Side-chain substitutions in an antibody Fv against SAE02_22440

The target is the UPF0235 protein SAE02_22440 from Alphaproteobacteria.

Target sequence: MPFKPVADGVRIAVRLTPKASRNAIAGIASSGQGETVLKVMVTAVPEAGKANEALIKLLAKEWGIAKSSISLVAGATDRNKIVHVAGDAADLMARLSHGGVIRTDT

Starting heavy and light chains, each numbered sequentially: VH: EVKLQESGPSLVKPSQTLSLTCSVTGDSITSDFWSWIRQFPGNRLEYMGFVSLSGSTRYNPSLKSRISITRDTSKNQYYLDLNSVTTEDTAVYYCANGNLDYWGQGTTVTVSS VL: DIELTQSPATLSVTPGNSVSISCRASQSVLNYLGRHNLFWYQQKSHESPRLLIKYANTLVSGIPSRFSGSGSGTDFTLSINSVETEDLAVYFCQQDKSFPLTFGGGTKLEIK

A model of the two together, with the target as the first chain:
């Protein structure tokens, strides 16, 4: 899973595709050596931080959390990014890892 | 096996606060999400909100901040407070776990003068 | 909010015949893990809802195999093959893709 708990939230490995035909979370893919990434597409251009802003907006909408809780901690100019979501790590891991609002099963 | 049971008054007057307790056995309330759901006359179900593993809450916006969900981990109980009730809050109230696969039996609350 | 519209509102069936209940979502309930966050419940008179089907098509352990679920995206079906008299109930779909969680309006199954 591309989600890893940290003391103040969750870190997410993201592969961002800018200038895509649609804004979407496209799924989870292998990034090699047993690692996975969350694939995200945005229509925004990759310039002046526009794609990064579109990424944050899309994730905030998908997960129903404040945009201010989401920050980019690595890969500002790279398609491969590390995103931080602030909050309780156990709550977020349960929500993000199971793809539902309150589900804890697989 | 997780078991949930609702308790509280069956009759509440308009403008008062509806207060219910859910008692949980068979699991710790810190190990799951815990929900309140209500069912109106005519069968319509409304999800009211949850308390999370950490004690964080999220509420259906339809309830317009009249709702509060709290918990007491030492008693393994969580609670519903619904302020300023009207006759439109008359319903069967259920507590349930995070997967919504274990439900209490429900408690009927009538809001009437 | 994701609205769930069930049809029909009421079904009447002779035991041994099969029925299908439709649930249509106003938005896709497919999550980014590739699962449909769509669930089916049975509620008998004076009882709490009972989970029958999880993730659109996965039968819950202990539920009779005459129950099945199908569909994708926004259109889902609960099927009951060879209905039995004990199946008299109201059936609900429910989504957990987006907060708030929402339920369909219910389908009352009557037995002739």
């Amino acid at each position: 899973m591309p989600f890893k708990p940290v003391a103040d939230g969750v870190r997410i490995a993201v592969r961002l595709t800018p200038k895509a035909s649609r804004n979407a979370i496209a799924g989870i893919a292998s990034s090699g050596q047993g690692e996975t990434v969350l694939k995200v597409m945005v229509t925004a251009v990759p310039e002046a931080g526009k794609a990064n802003e579109a990424l944050i907006k899309l994730l905030a909408k998908e997960w129903g959390i404040a945009k201010s809780s989401i920050s980019l901690v690595a890969g500002a100019t790279d398609r491969n990014k590390i995103v931080h979501v602030a909050g309780d790590a156990a709550d977020l891991m349960a929500r993000l890892s199971h793809g539902g609002v309150i589900r804890t099963d697989t | 096996e997780v078991k949930l049971q609702e308790s509280g008054p069956s009759l509440v007057k308009p403008s008062q606060t509806l207060s219910l307790t859910c008692s949980v056995t068979g699991d710790s309330i810190t190990s799951d999400f815990w929900s309140w759901i209500r069912q109106f006359p005519g069968n319509r179900l409304e999800y009211m909100g949850f308390v999370s593993l950490s004690g964080s809450t999220r509420y259906n916006p339809s309830l317009k901040s009249r709702i509060s969900i709290t918990r007491d981990t030492s008693k393994n109980q969580y609670y519903l407070d619904l302020n300023s009730v009207t006759t439109e809050d008359t319903a069967v109230y259920y507590c349930a776990n995070g997967n919504l696969d274990y439900w209490g039996q429900g408690t009927t609350v009538t809001v009437s003068s | 909010d994701i609205e769930l519209t069930q049809s029909p509102a009421t079904l009447s069936v002779t035991p041994g015949n099969s029925v299908s209940i439709s649930c249509r979502a106003s938005q896709s309930v497919l999550n980014y893990l590739g699962r449909h966050n769509l669930f089916w419940y049975q509620q008998k008179s004076h009882e709490s809802p009972r989970l029958l089907i999880k993730y659109a098509n996965t039968l819950v352990s202990g539920i009779p195999s005459r129950f099945s679920g199908s569909g994708s995206g926004t259109d889902f079906t609960l099927s009951i093959n060879s209905v039995e008299t004990e199946d008299l109930a109201v059936y609900f779909c429910q989504q957990d893709k987006s907060f708030p969680l929402t339920f369909g309006g219910g389908t009352k199954l009557e037995i002739k």

All structures and effects described here are a model's predictions, unverified by experiment.

The first design makes heavy S54N in CDR-H2, where the serine lies against the target's Asp88 and hydrogen-bonds to its Asp91 through side chain and backbone. Under S54N, predicted affinity goes down, so the starting design remains the running best. Asparagine still touches both aspartates but loses the hydrogen bonds, probably because its longer amide fits less well than a small hydroxyl.

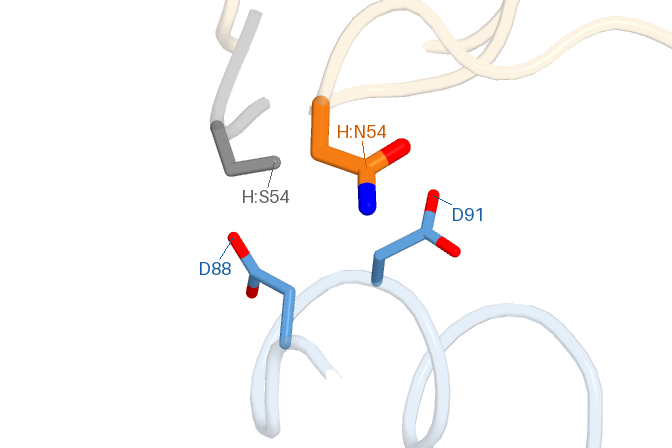
Heavy S54N beside target Asp88 and Asp91, with the old side chain gray, the new one orange and target residues blue. These views use one predicted model apiece and draw its polar contacts as dashes; the text goes by what most predictions agree on, which may be fewer bonds.

Light F99W replaces a CDR-L3 phenylalanine resting on target Val101. When it is applied, contact with the target should persist essentially unchanged, and it is not kept. Tryptophan covers the same valine, so the larger ring seems to add nothing.

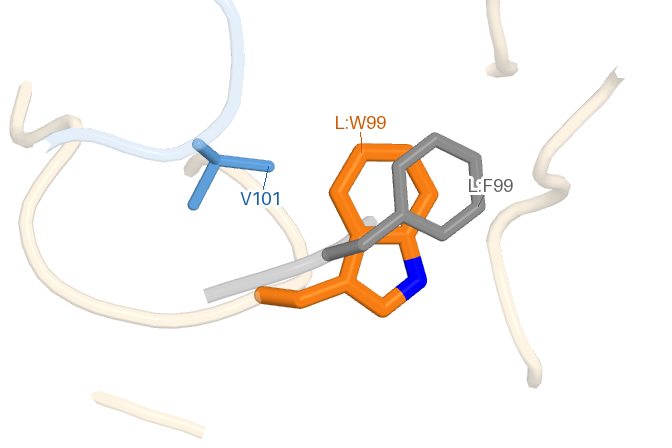
Light F99W beside target Val101.

Heavy F33Y + light L33K alters CDR-H1 and CDR-L1. The phenylalanine contacts target Arg95, Ile102 and Thr104, and the leucine target Ile28, His98 and Gly99. Built from the running best, this variant is predicted to be a far weaker binder and is dropped. It cannot be placed reliably on the target, so contacts cannot tell us which substitution is responsible.

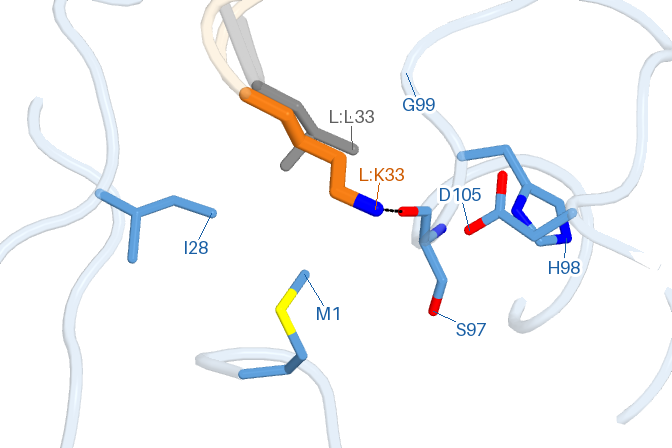
Light L33K near target Ile28, His98 and Gly99.

Heavy D32N + light L33I changes that leucine again, along with a CDR-H1 aspartate that grazes target Thr104. Under this pair, predicted affinity goes up, giving a new running best. The asparagine skims target Arg103, and the isoleucine keeps only target His98. These sparse contacts do not explain the gain, and neither substitution can take the credit alone.

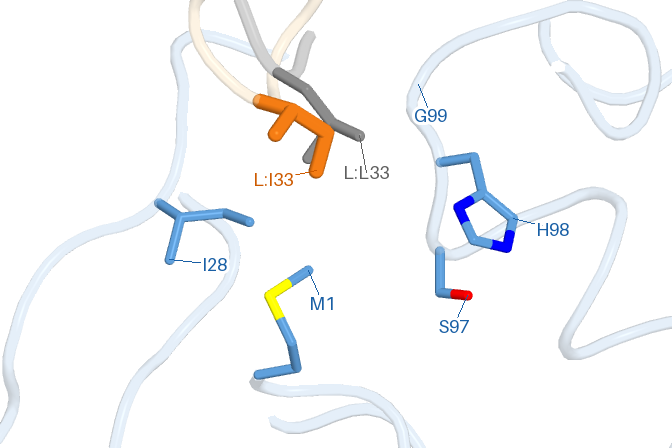
Light L33I near target Ile28, His98 and Gly99.

Heavy N99E replaces a CDR-H3 asparagine that touches target Thr104 and hydrogen-bonds to its backbone. With it applied, contact should weaken, so the running best stands. Glutamate forms hydrogen bonds with target Arg103 and Thr104, but may pay for bringing negative charge near target Asp105.

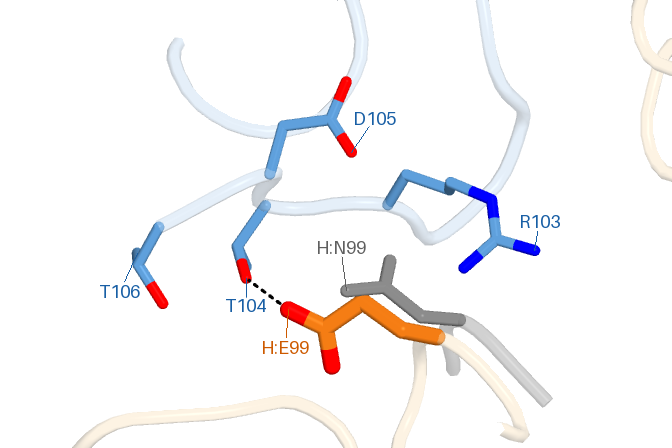
Heavy N99E beside target Arg103, Thr104 and Asp105.

Heavy F33Y now comes alone, at a ring that contacts target Ala94, Arg95, Ile102 and Arg103. This variant is predicted to be the stronger binder and becomes the running best. Tyrosine keeps most of that packing and adds a hydrogen bond to target Asp91, which likely explains the gain. This casts suspicion on the lysine in the earlier pair, although the background has since changed.

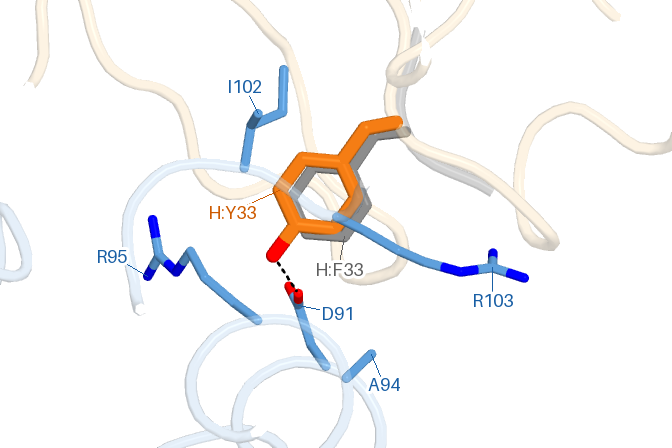
Heavy F33Y among target Asp91, Arg95, Ile102 and Arg103.

Light D96R reverses the charge of a CDR-L3 residue that now lies against target Ile102. Under D96R, predicted affinity goes up, and the substitution joins the running best. Arginine only brushes target Val101 and Thr104, while heavy Arg58 gains a hydrogen bond to the backbone of target Glu62. The benefit may be indirect, since the arginine's own contacts do not account for it.

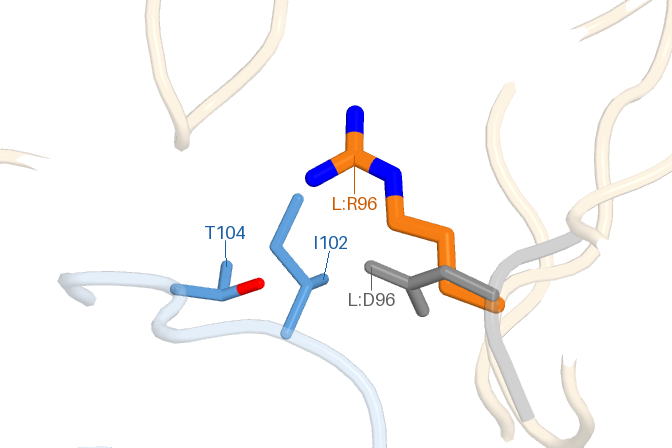
Light D96R near target Ile102 and Thr104.

Light Y55F removes the hydroxyl from a CDR-L2 tyrosine in glancing contact with target Thr104. When it is applied, contact should stay much the same, and tyrosine is retained. Phenylalanine settles against that threonine, suggesting that the hydroxyl contributes little.

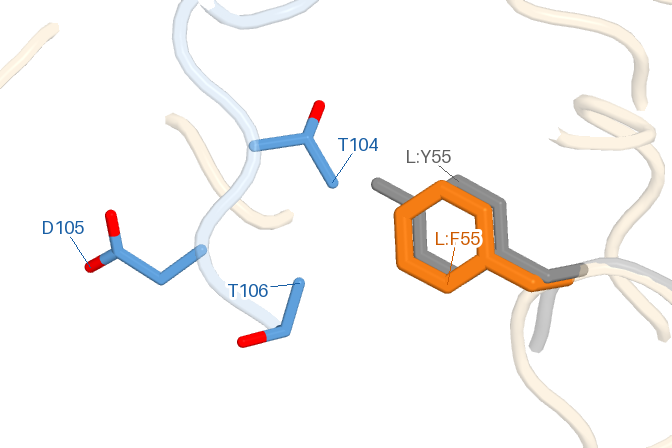
Light Y55F near target Thr104, Asp105 and Thr106.

Heavy L53K + light I33Y replaces a CDR-H2 leucine lying against target Asp91 and the isoleucine now touching target Ser97 and His98. The variant is predicted to bind far more weakly than the running best and is discarded. Lysine ends up near the like charge of target Arg103, and the new tyrosine reaches target Met1, Ile28 and Ser97. Heavy Tyr33 loses its hold on target Asp91. Either repulsion or added bulk could be shifting the binder.

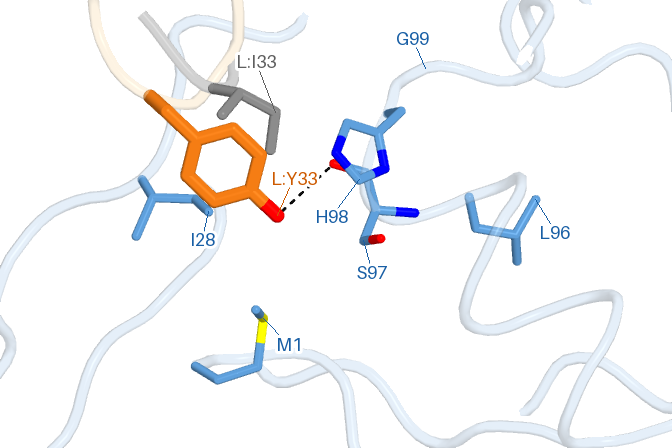
Light I33Y near target Met1, Ile28, Ser97 and His98.

Heavy S56D changes a CDR-H2 serine that just reaches target Asp91. Under S56D, predicted affinity falls sharply, and the serine stays. The new carboxylate sits near that of Asp91, and heavy Ser54 loses its backbone hydrogen bond there. Repulsion is the likely cause, showing how a marginal position can still do harm.

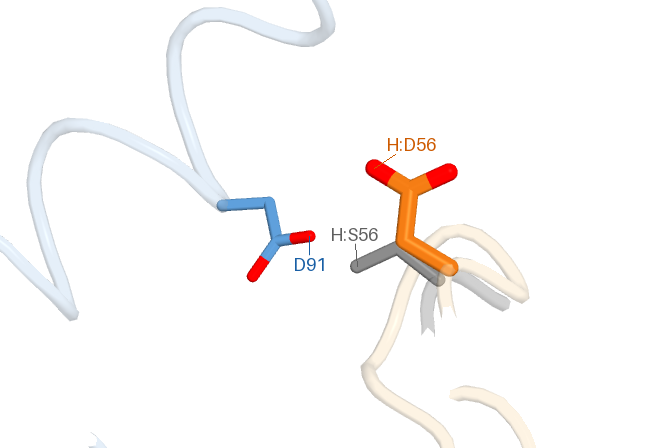
Heavy S56D beside target Asp91.

Heavy F50K replaces a CDR-H2 ring resting on target Ile102. When it is applied, contact should weaken greatly, so it is rejected. No dependable bound arrangement emerges. Plausibly, lysine removes a hydrophobic partner for Ile102 while bringing positive charge toward target Arg95.

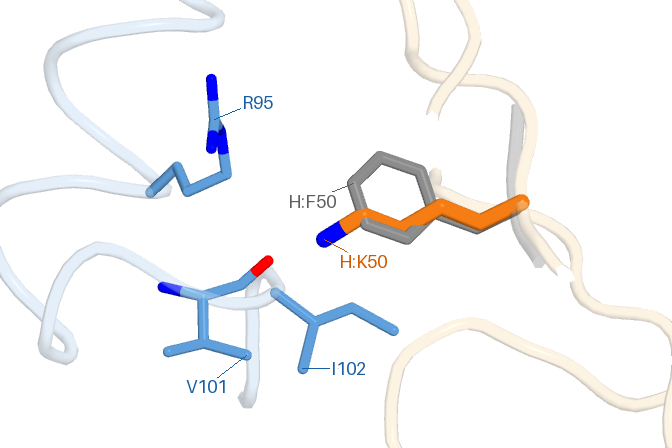
Heavy F50K laid onto the earlier design's pose, near target Arg95, Val101 and Ile102.

Light I33Y + R96E changes the isoleucine against target Ser97 and His98 and the arginine skimming target Val101 and Thr104. This variant is predicted to be a far weaker binder and is set aside. Tyrosine contacts target Ile28 and hydrogen-bonds to the Ser97 backbone, and glutamate hydrogen-bonds to target Thr104. Meanwhile heavy Leu53 and Ser54 loosen around target Asp91. Both designs containing I33Y disturb that distant site, hinting that the ring tilts the binder.

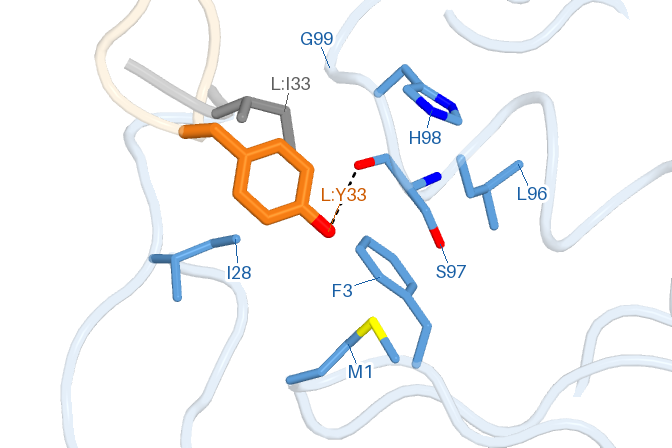
Light I33Y near target Ile28, Ser97 and His98.

Light K54N replaces a framework lysine that hydrogen-bonds to the backbone of target Thr106. Under K54N, predicted affinity holds steady, and the running best is unchanged. Asparagine makes no lasting contact, so this bond at the target's terminus appears dispensable.

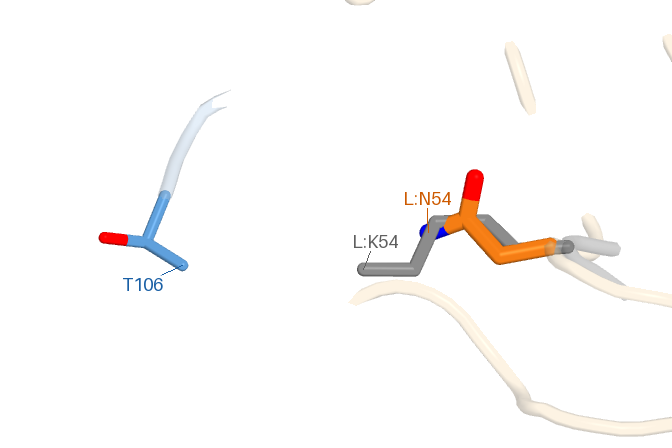
Light K54N near target Thr106.

Light F99G removes the ring that covers target Val101. When it is applied, contact should weaken markedly, so phenylalanine stays. Glycine hardly reaches the valine, and heavy Leu53 and Ser54 lose contacts with target Asp91. Since tryptophan was tolerated, the position probably needs a large hydrophobic side chain, though glycine may also loosen the loop.

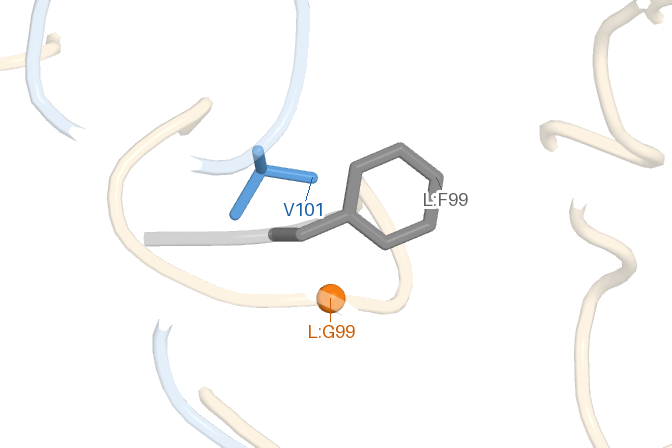
Light F99G beside target Val101.

Heavy S52D replaces a CDR-H2 serine that hydrogen-bonds to target Asp91. The variant is predicted to bind far more weakly than the running best and is not kept. Aspartate forms a salt bridge with target Arg95, but the serine's bond disappears, as do those from heavy Ser54 to Asp91. The new ion pair apparently cannot repay the loss of this network.

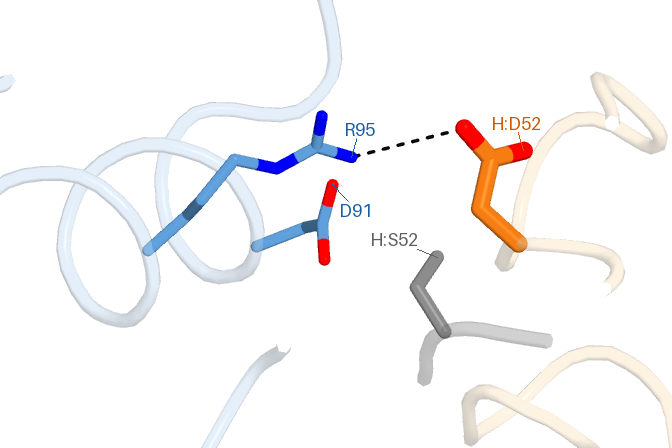
Heavy S52D near target Asp91 and Arg95.

Light T58Q + R96E pairs a CDR-L2 threonine that has no persistent target contact with the arginine brushing target Val101 and Thr104. Under this pair, predicted affinity holds steady, and neither substitution is carried forward. Glutamine stays clear of the target. Glutamate lies along target Val101 to Arg103 and forms a salt bridge with Arg103, while heavy Tyr33 loses some packing. Position 96 thus seems to accept either charge, which further implicates I33Y in its earlier pairing with R96E.

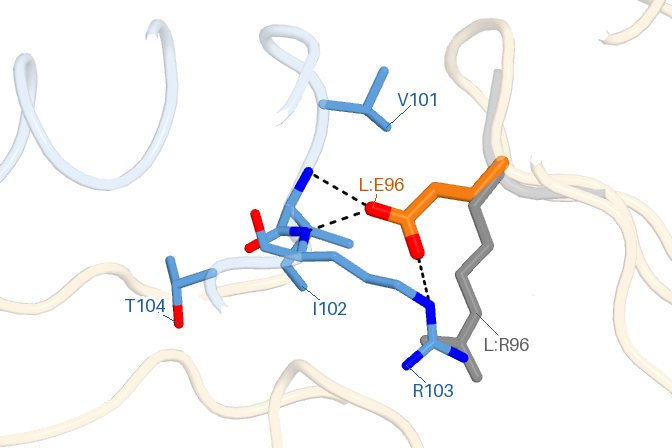
Light R96E beside target Val101, Ile102, Arg103 and Thr104.

The best design overall carries heavy D32N + F33Y and light L33I + D96R. It is predicted to bind far better than the start, with a confidently modelled interface.

Final sequences: VH: EVKLQESGPSLVKPSQTLSLTCSVTGDSITSNYWSWIRQFPGNRLEYMGFVSLSGSTRYNPSLKSRISITRDTSKNQYYLDLNSVTTEDTAVYYCANGNLDYWGQGTTVTVSS VL: DIELTQSPATLSVTPGNSVSISCRASQSVLNYIGRHNLFWYQQKSHESPRLLIKYANTLVSGIPSRFSGSGSGTDFTLSINSVETEDLAVYFCQQRKSFPLTFGGGTKLEIK

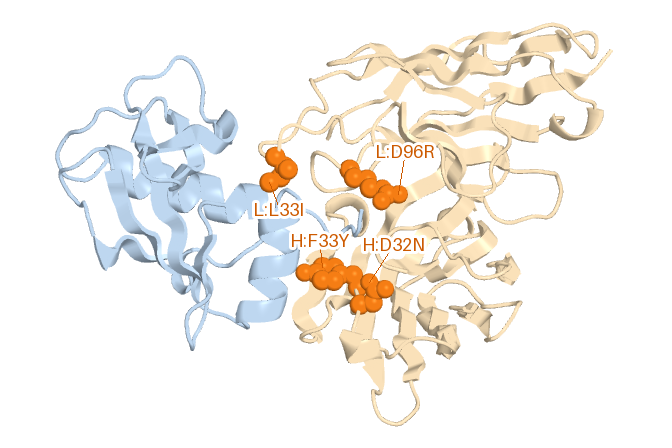
The final complex, with the target pale blue, the binder pale orange and side chains that differ from the start as orange spheres.

The predictions favor a binder that surrounds Asp91, on a target helix, with neutral hydrogen-bond donors: serines at heavy 52 and 54 and tyrosine at heavy 33. They also favor aromatic cover for the target's hydrophobic loop residues, with heavy Phe50 on Ile102 and phenylalanine or tryptophan at light 99 on Val101. Light Tyr32 makes extensive contact with target Phe3, Ile25, Leu38 and Trp63, though no substitution tests its importance.

At light 33, the better designs have a compact aliphatic side chain, while lysine and tyrosine appear only in poorly faring pairs. Light 54, 55 and 96 look more permissive. The predictions disfavor acids at heavy 52, 56 and 99, asparagine at heavy 54, and loss of the rings at heavy 50 or light 99. A new salt bridge or hydrogen bond is unlikely to help if it costs the binder its hold on target Asp91.